Student: The site on this single-stranded DNA-binding protein from an unclassified Fusobacterium mixes lysines and arginines with aromatic and aliphatic side chains, mostly on strands. How does a small helical binder satisfy both charge and grease?

The target sequence is: MKLNNVNLIGRLTWDPEFNMSQSGSDYCKFSIAVNRPFKTDEADFIKCVAFGVKADIIKKYVHKGDRVGVSGRLQMGRYKIKDETRITYSVVVEAIELLSPKNKEIAQTNNDSWDDEDFPFL

The starting minibinder is: MIEELKEQYNEDPDNAIAMITMIADDFGAEGKYEAAKEVQAIADKMVDMIYKNMSEEELEALLKRVVAILEAQ

In silico complex, binder last:
Amino acid sequence: MKLNNVNLIGRLTWDPEFNMSQSGSDYCKFSIAVNRPFKTDEADFIKCVAFGVKADIIKKYVHKGDRVGVSGRLQMGRYKIKDETRITYSVVVEAIELLSPKNKEIAQTNNDSWDDEDFPFL
Amino acid sequence: MIEELKEQYNEDPDNAIAMITMIADDFGAEGKYEAAKEVQAIADKMVDMIYKNMSEEELEALLKRVVAILEAQ
Repeated sequence: MKLNNVNLIGRLTWDPEFNMSQSGSDYCKFSIAVNRPFKTDEADFIKCVAFGVKADIIKKYVHKGDRVGVSGRLQMGRYKIKDETRITYSVVVEAIELLSPKNKEIAQTNNDSWDDEDFPFL
Repeated sequence: MIEELKEQYNEDPDNAIAMITMIADDFGAEGKYEAAKEVQAIADKMVDMIYKNMSEEELEALLKRVVAILEAQ
């Protein structure tokens, strides 16, 4: 990727959608809510798609409300329905970082009493 | 449109899949759930066929199915 890079932090607006595939390496679609810098009660909803290993990570660990960091490229789609041209955008994920503390197992039996302290190294 | 999708696929197959899934999302947002489901199924099939070294004829057949769905709307 030369000069096409998107870096975002946001929370999933619903559970990710996964493709039905026999081959093991899959893709998934998700949307993240990204808050505006100075209006924290407003969010931009950014569609993302992840392939391969990144999709597998999301399948295993990421759910609605989870906070993630996304690095990727902006993909435009252009298509026509009848005489109308449609333009749409999505981020194709190149790297994902899990930021939600609950990705750490919270069993009451707990490995650790201090779950937040372990989050950063996931 | 077929030629644009073929160019995107040849550059990186993920580009074509991303575009096709965007089309499905747009149909879902408009309440066109049958079209969204059909387009999404084509994206799924394309992923499976990539692991089978999809021929150019097979790729074109999948892309023609996407275009036919768009034309039916």

Tutor: We can examine that candidate by candidate, comparing each with the parent sequence, the best design so far. Every structure and every effect on binding here is a computed prediction, not a measurement.

Student: What happens with Val47→Asn, in the binder's third helix?

Tutor: Val47 rests against the target's Tyr27. With the change, the modelled interface improves. Asparagine keeps that contact and hydrogen-bonds to the backbone of target Ser25, so a polar group probably suits this spot beside a loop. The candidate becomes the parent sequence.

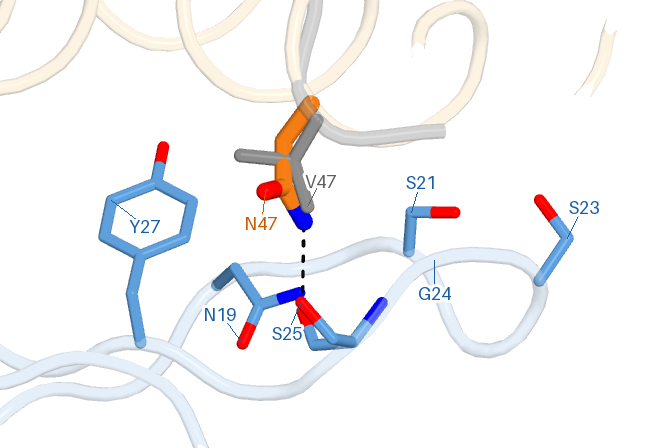
Val47→Asn near target Ser25 and Tyr27, with the old side chain gray, the new one orange and target residues blue. The close-ups each come from a single predicted structure, whose polar contacts are dashed; the text goes by what most predictions agree on, which may be fewer bonds.

Student: And Asp44→Trp, one turn earlier?

Tutor: Asp44 touches the target's Asn19 and hydrogen-bonds to Tyr27 and the Met20 backbone. The modelled interface deteriorates sharply, and no reliable binding arrangement emerges. There are no new contacts to interpret, but a bulky indole plausibly cannot replace a small hydrogen-bond acceptor here.

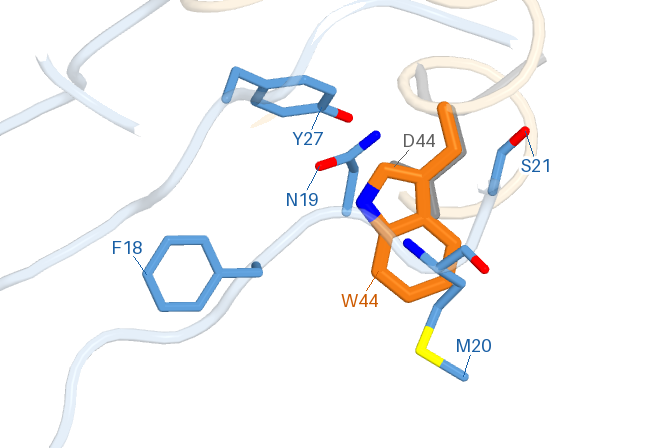
Asp44→Trp, overlaid on the parent's pose, near target Asn19, Met20 and Tyr27.

Student: What about Asp14→Glu, in the second helix?

Tutor: Asp14 lies against the target's Phe51. This change improves the modelled interface and is carried forward. Glutamate still meets Phe51 and adds a salt bridge to target Arg73, presumably because its extra methylene extends its reach. The binder's Asp12 now pairs with that arginine too.

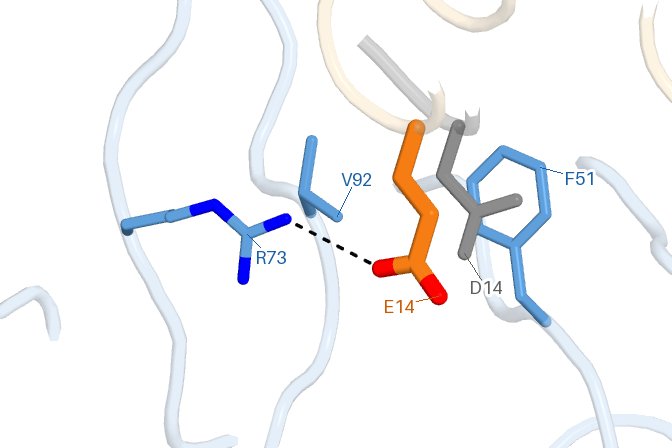
Asp14→Glu beside target Phe51 and Arg73.

Student: Suppose Glu4→Ala comes together with Glu14→Leu?

Tutor: Glu4, in the first helix, only grazes the target's Arg78, while Glu14 engages Phe51 and Arg73. The pair makes the modelled interface deteriorate greatly. Ala4 has no lasting target contact, and Leu14 keeps Phe51 but cannot form the salt bridge. That loss is a likely cause, though the two changes are not separated.

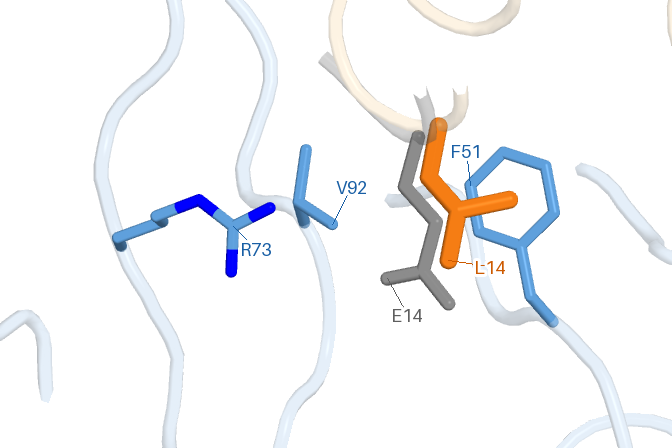
Glu14→Leu with target Phe51 and Arg73.

Student: How do Asn15→Ser and Thr21→Ala fare together?

Tutor: Both are in the second helix. Asn15 hydrogen-bonds to the target's Arg73 and Gln75; Thr21 touches Tyr27 and hydrogen-bonds to Lys29. The modelled interface improves, and both join the parent sequence. Ser15 simply rests on Gln75 and Ala21 on Lys29. Losing hydrogen bonds hardly explains a gain; smaller side chains may seat the helix better, but neither change can be credited alone.

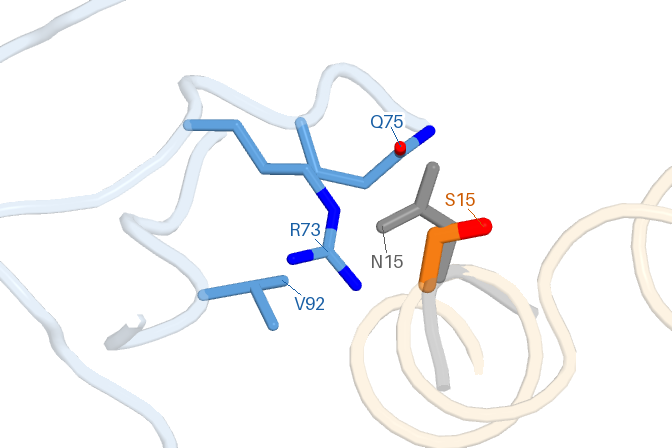
Asn15→Ser near target Arg73 and Gln75.

Student: What of Glu14→Asp with Met22→Tyr?

Tutor: Glu14 has its Phe51 and Arg73 contacts, and Met22 nestles among the target's Lys29, Lys47, Thr88 and Ser90. A large deterioration of the modelled interface follows. Asp14 loses the salt bridge. Tyr22 leaves Thr88, reaches Val49 and hydrogen-bonds to the backbones of Phe30 and Cys48, while binder Asp25 loses its pairing with target Lys47. Either change could contribute.

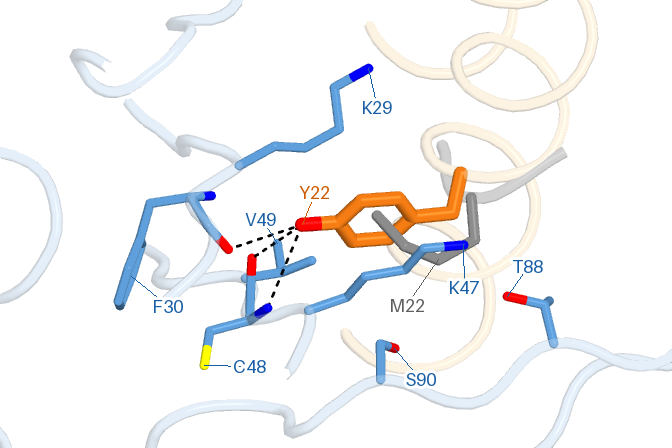
Met22→Tyr among target Lys29, Phe30, Lys47, Cys48 and Thr88.

Student: And Met22→Phe by itself?

Tutor: It replaces the same methionine, between the target's two lysines, Thr88 and Ser90. The modelled interface deteriorates severely. Like tyrosine, the ring trades Thr88 for Cys48 and Val49, and target Lys47 switches from binder Asp25 to Asp26. The space seems to suit a flexible chain better than a rigid ring.

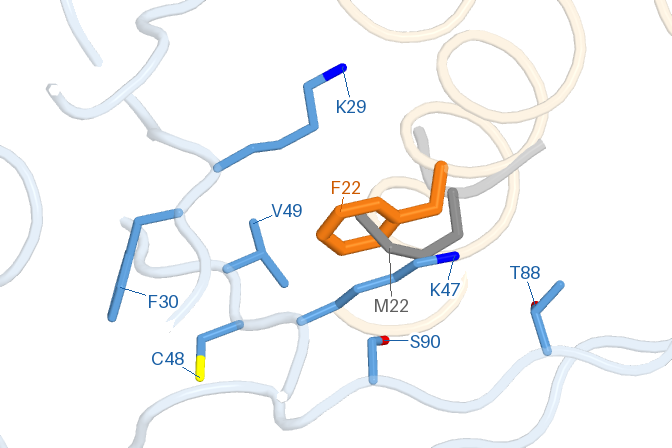
Met22→Phe among target Lys47, Cys48, Val49 and Thr88.

Student: What does Glu30→Asn do?

Tutor: Glu30, late in the second helix, forms a salt bridge with the target's Arg86. Here the modelled interface deteriorates. The shorter, neutral asparagine scarcely reaches the arginine, and although binder Asp26 takes up the pairing, that apparently does not compensate.

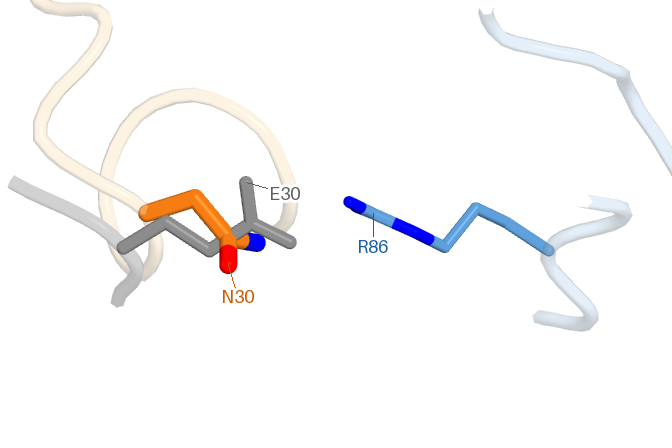
Glu30→Asn beside target Arg86.

Student: Take Glu14→Phe with Ser15→Leu.

Tutor: Glu14 contacts the target's Phe51 and Arg73, and Ser15 touches Gln75. Together the changes make the modelled interface deteriorate markedly. Phe14 retains Phe51 without the salt bridge, and Leu15 spreads across Arg73, Gln75 and Val92. Surrounding an arginine with grease while removing a charged partner is probably costly, though the blame cannot be divided.

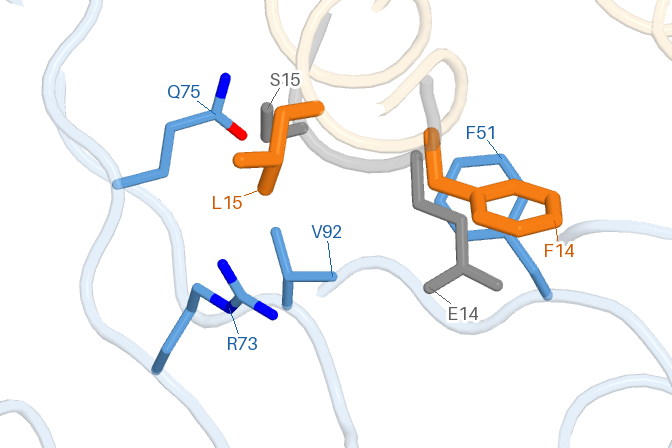
Glu14→Phe and Ser15→Leu near target Phe51, Arg73, Gln75 and Val92.

Student: How about Phe27→Tyr in the binder's second helix?

Tutor: Phe27 leans on the target's Ile81. The modelled interface deteriorates with tyrosine. The ring still meets Ile81, so the contacts say little about why; perhaps the hydroxyl is unwelcome beside a nonpolar partner.

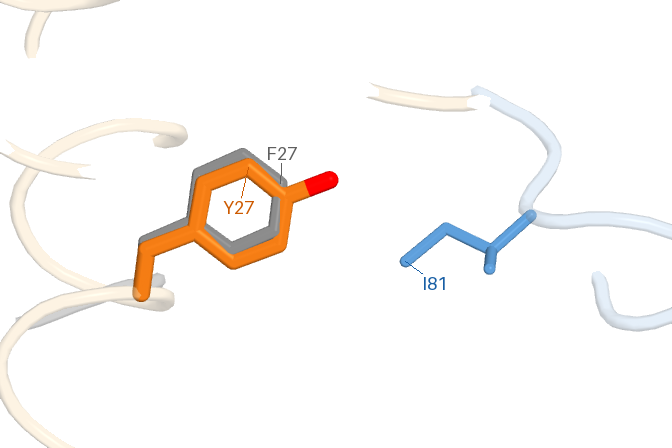
Phe27→Tyr against target Ile81.

Student: What if the binder takes Asn47→Val, restoring the original residue?

Tutor: Asn47 touches the target's Tyr27 and bonds to the Ser25 backbone. Reverting it makes the modelled interface deteriorate. Valine contacts Tyr27 and Phe51 but cannot make that hydrogen bond. Comparisons in both directions thus suggest the bond is worth more than nonpolar packing here.

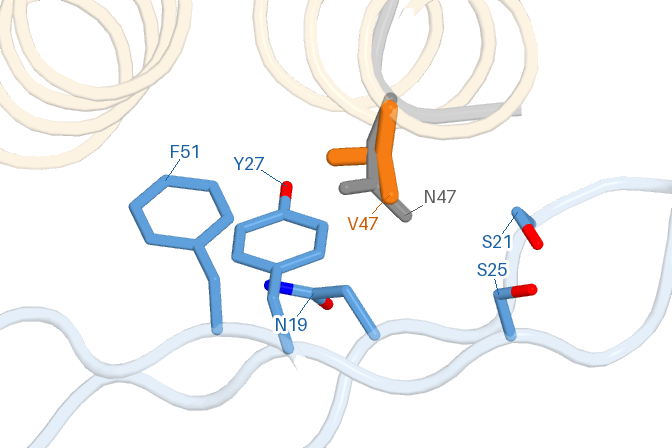
Asn47→Val near target Ser25, Tyr27 and Phe51.

Student: And Ala18→Tyr?

Tutor: Ala18, in the second helix, sits on the target's Val49. The modelled interface deteriorates a great deal. Tyrosine keeps Val49 and hydrogen-bonds to Ser90, but binder Glu14, Ser15 and Met22 lose their contacts with target Arg73, Gln75 and Lys29, respectively. The ring probably wedges the helix out of position.

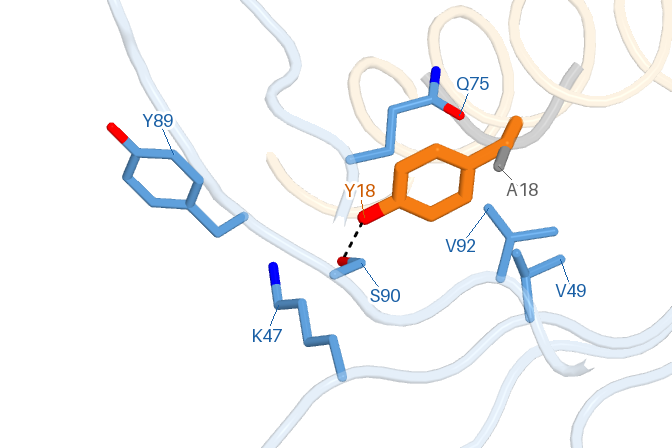
Ala18→Tyr near target Val49 and Ser90.

Student: What comes of Ala43→Phe, in the third helix?

Tutor: Ala43 only brushes the target's Tyr27. The result is a deterioration of the modelled interface. Phenylalanine reaches both Tyr27 and Phe51, yet binder Ile17 loses Tyr27, and Met22 and Asp25 no longer pack against target Lys29. The new ring appears to displace existing packing.

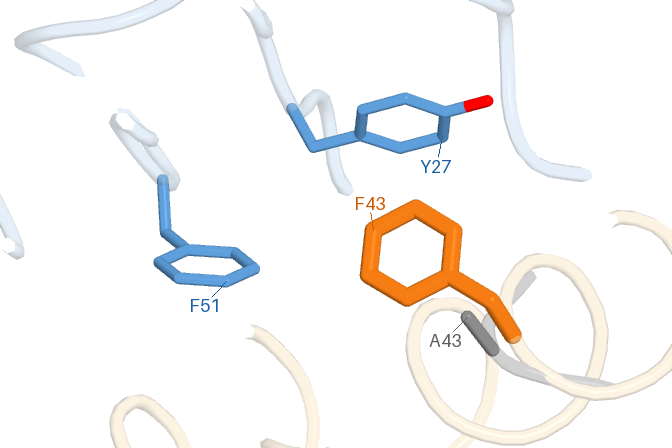
Ala43→Phe beside target Tyr27 and Phe51.

Student: And Leu70→Gln, in the fourth helix?

Tutor: Leu70 covers the target's Tyr79 and Ile81. With glutamine, the modelled interface deteriorates steeply. Only the Tyr79 contact survives, and the binder's terminal Gln73 loses its backbone hydrogen bond to target Lys82. A polar amide is presumably a poor match for this hydrophobic patch.

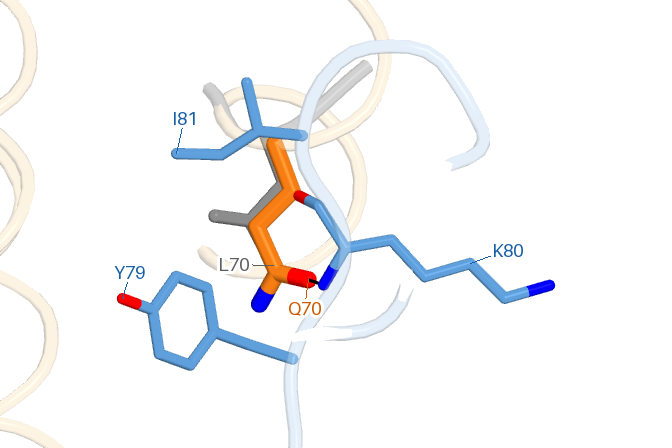
Leu70→Gln near target Tyr79 and Ile81.

Student: What happens with Asp25→Trp?

Tutor: Asp25, in the second helix, forms salt bridges with the target's Lys29 and Lys47 but lies near the like-charged Glu17. The modelled interface holds about level, so the parent sequence stays. Tryptophan lies against both lysines and target Trp14, Phe30 and Ser31. Broader packing and relief from repulsion may offset the lost salt bridges, which include that of binder Glu14 with target Arg73.

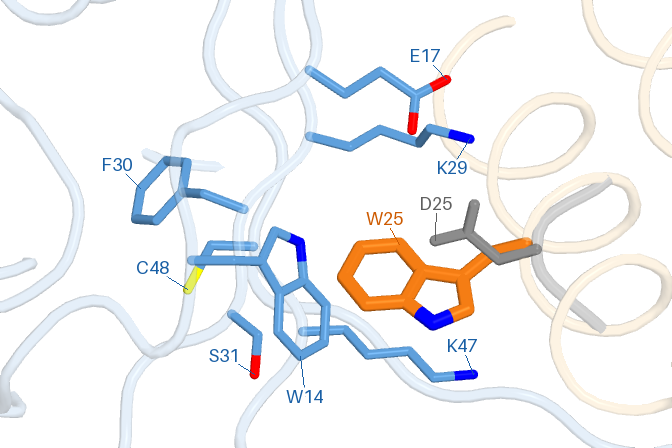
Asp25→Trp among target Trp14, Glu17, Lys29 and Lys47.

Student: How does Ala21→Gln fare?

Tutor: Ala21 sits against the target's Lys29. This time the modelled interface deteriorates heavily. Glutamine keeps Lys29 and hydrogen-bonds to Tyr27, but the binder's neighbouring Met22 loses both target lysines. The longer side chain likely crowds a place where the helix needs to lie close.

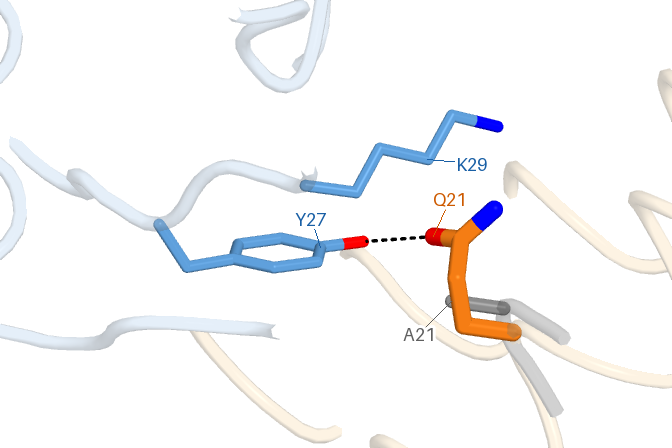
Ala21→Gln beside target Tyr27 and Lys29.

Student: And Glu14→Met with Asp44→Glu?

Tutor: Glu14 meets the target's Phe51 and Arg73; Asp44 touches Asn19 and hydrogen-bonds to Tyr27. For this pair, the modelled interface deteriorates. Met14 keeps only Phe51. Glu44 still touches Asn19 and Tyr27, but hydrogen-bonds to the Met20 backbone instead. Each gives up a polar interaction, so either could be responsible.

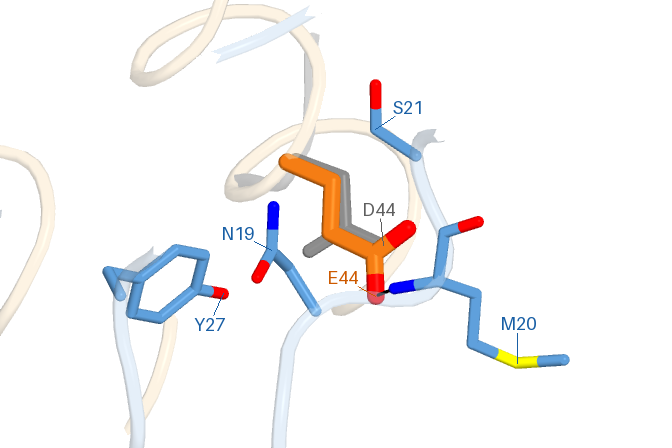
Asp44→Glu near target Asn19, Met20 and Tyr27.

Student: What about Ala18→Asp?

Tutor: Ala18 again starts from its contact with the target's Val49. The deterioration of the modelled interface is large. Aspartate stays on Val49 and hydrogen-bonds to Gln75 and Ser90, but binder Ser15 loses Gln75 and Met22 loses both lysines. As with tyrosine, anything larger than a methyl may unseat the helix, and burying a charge could add to the cost.

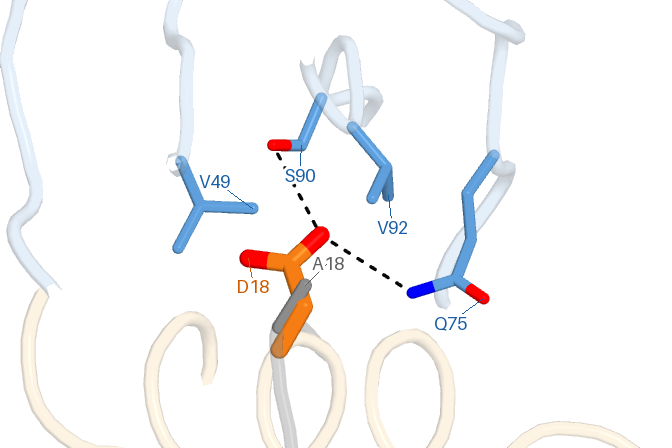
Ala18→Asp near target Val49, Gln75 and Ser90.

Student: Which design comes out best overall?

Tutor: The parent sequence carrying Asp14→Glu, Asn15→Ser, Thr21→Ala and Val47→Asn. Its modelled interface is greatly improved over the start and is predicted with confidence, though real binding remains unknown.

Its sequence is: MIEELKEQYNEDPESAIAMIAMIADDFGAEGKYEAAKEVQAIADKMNDMIYKNMSEEELEALLKRVVAILEAQ

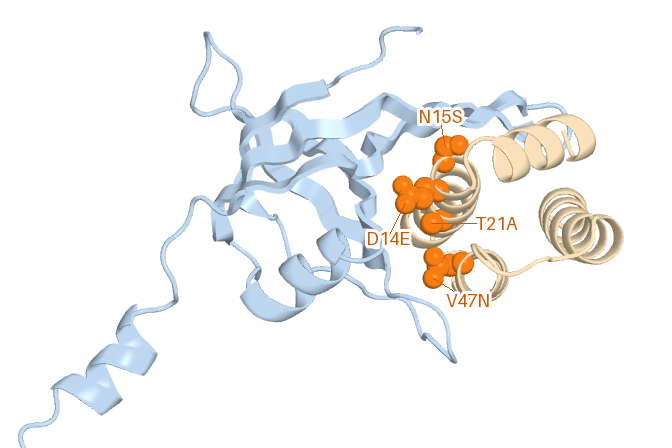
The whole final complex, with the target pale blue, the binder pale orange and side chains that differ from the start as orange spheres.

Student: So what does this target want from a binder?

Tutor: The predictions favor a second helix lying close along the target's strands, with alanine at binder positions 18 and 21, flexible methionine at 22 and serine at 15, although that serine is only assessed alongside Ala21. They favor acids long enough to reach the target's arginines: Glu14 for Arg73 and Glu30 for Arg86. Binder Phe27 and Leu70 supply nonpolar cover for target Ile81, with Leu70 also on Tyr79. By the target's loop and Tyr27, the preference is for compact hydrogen-bonding residues, binder Asp44 and Asn47. Position 25 is more forgiving, accepting aspartate or tryptophan.

The predictions disfavor rings at binder positions 18, 22, 43 and 44, a charge at 18, a long side chain at 21 and added polarity at 27 or 70. On this surface, a new hydrogen bond or packing contact seldom seems to pay if it dislodges the neighbours.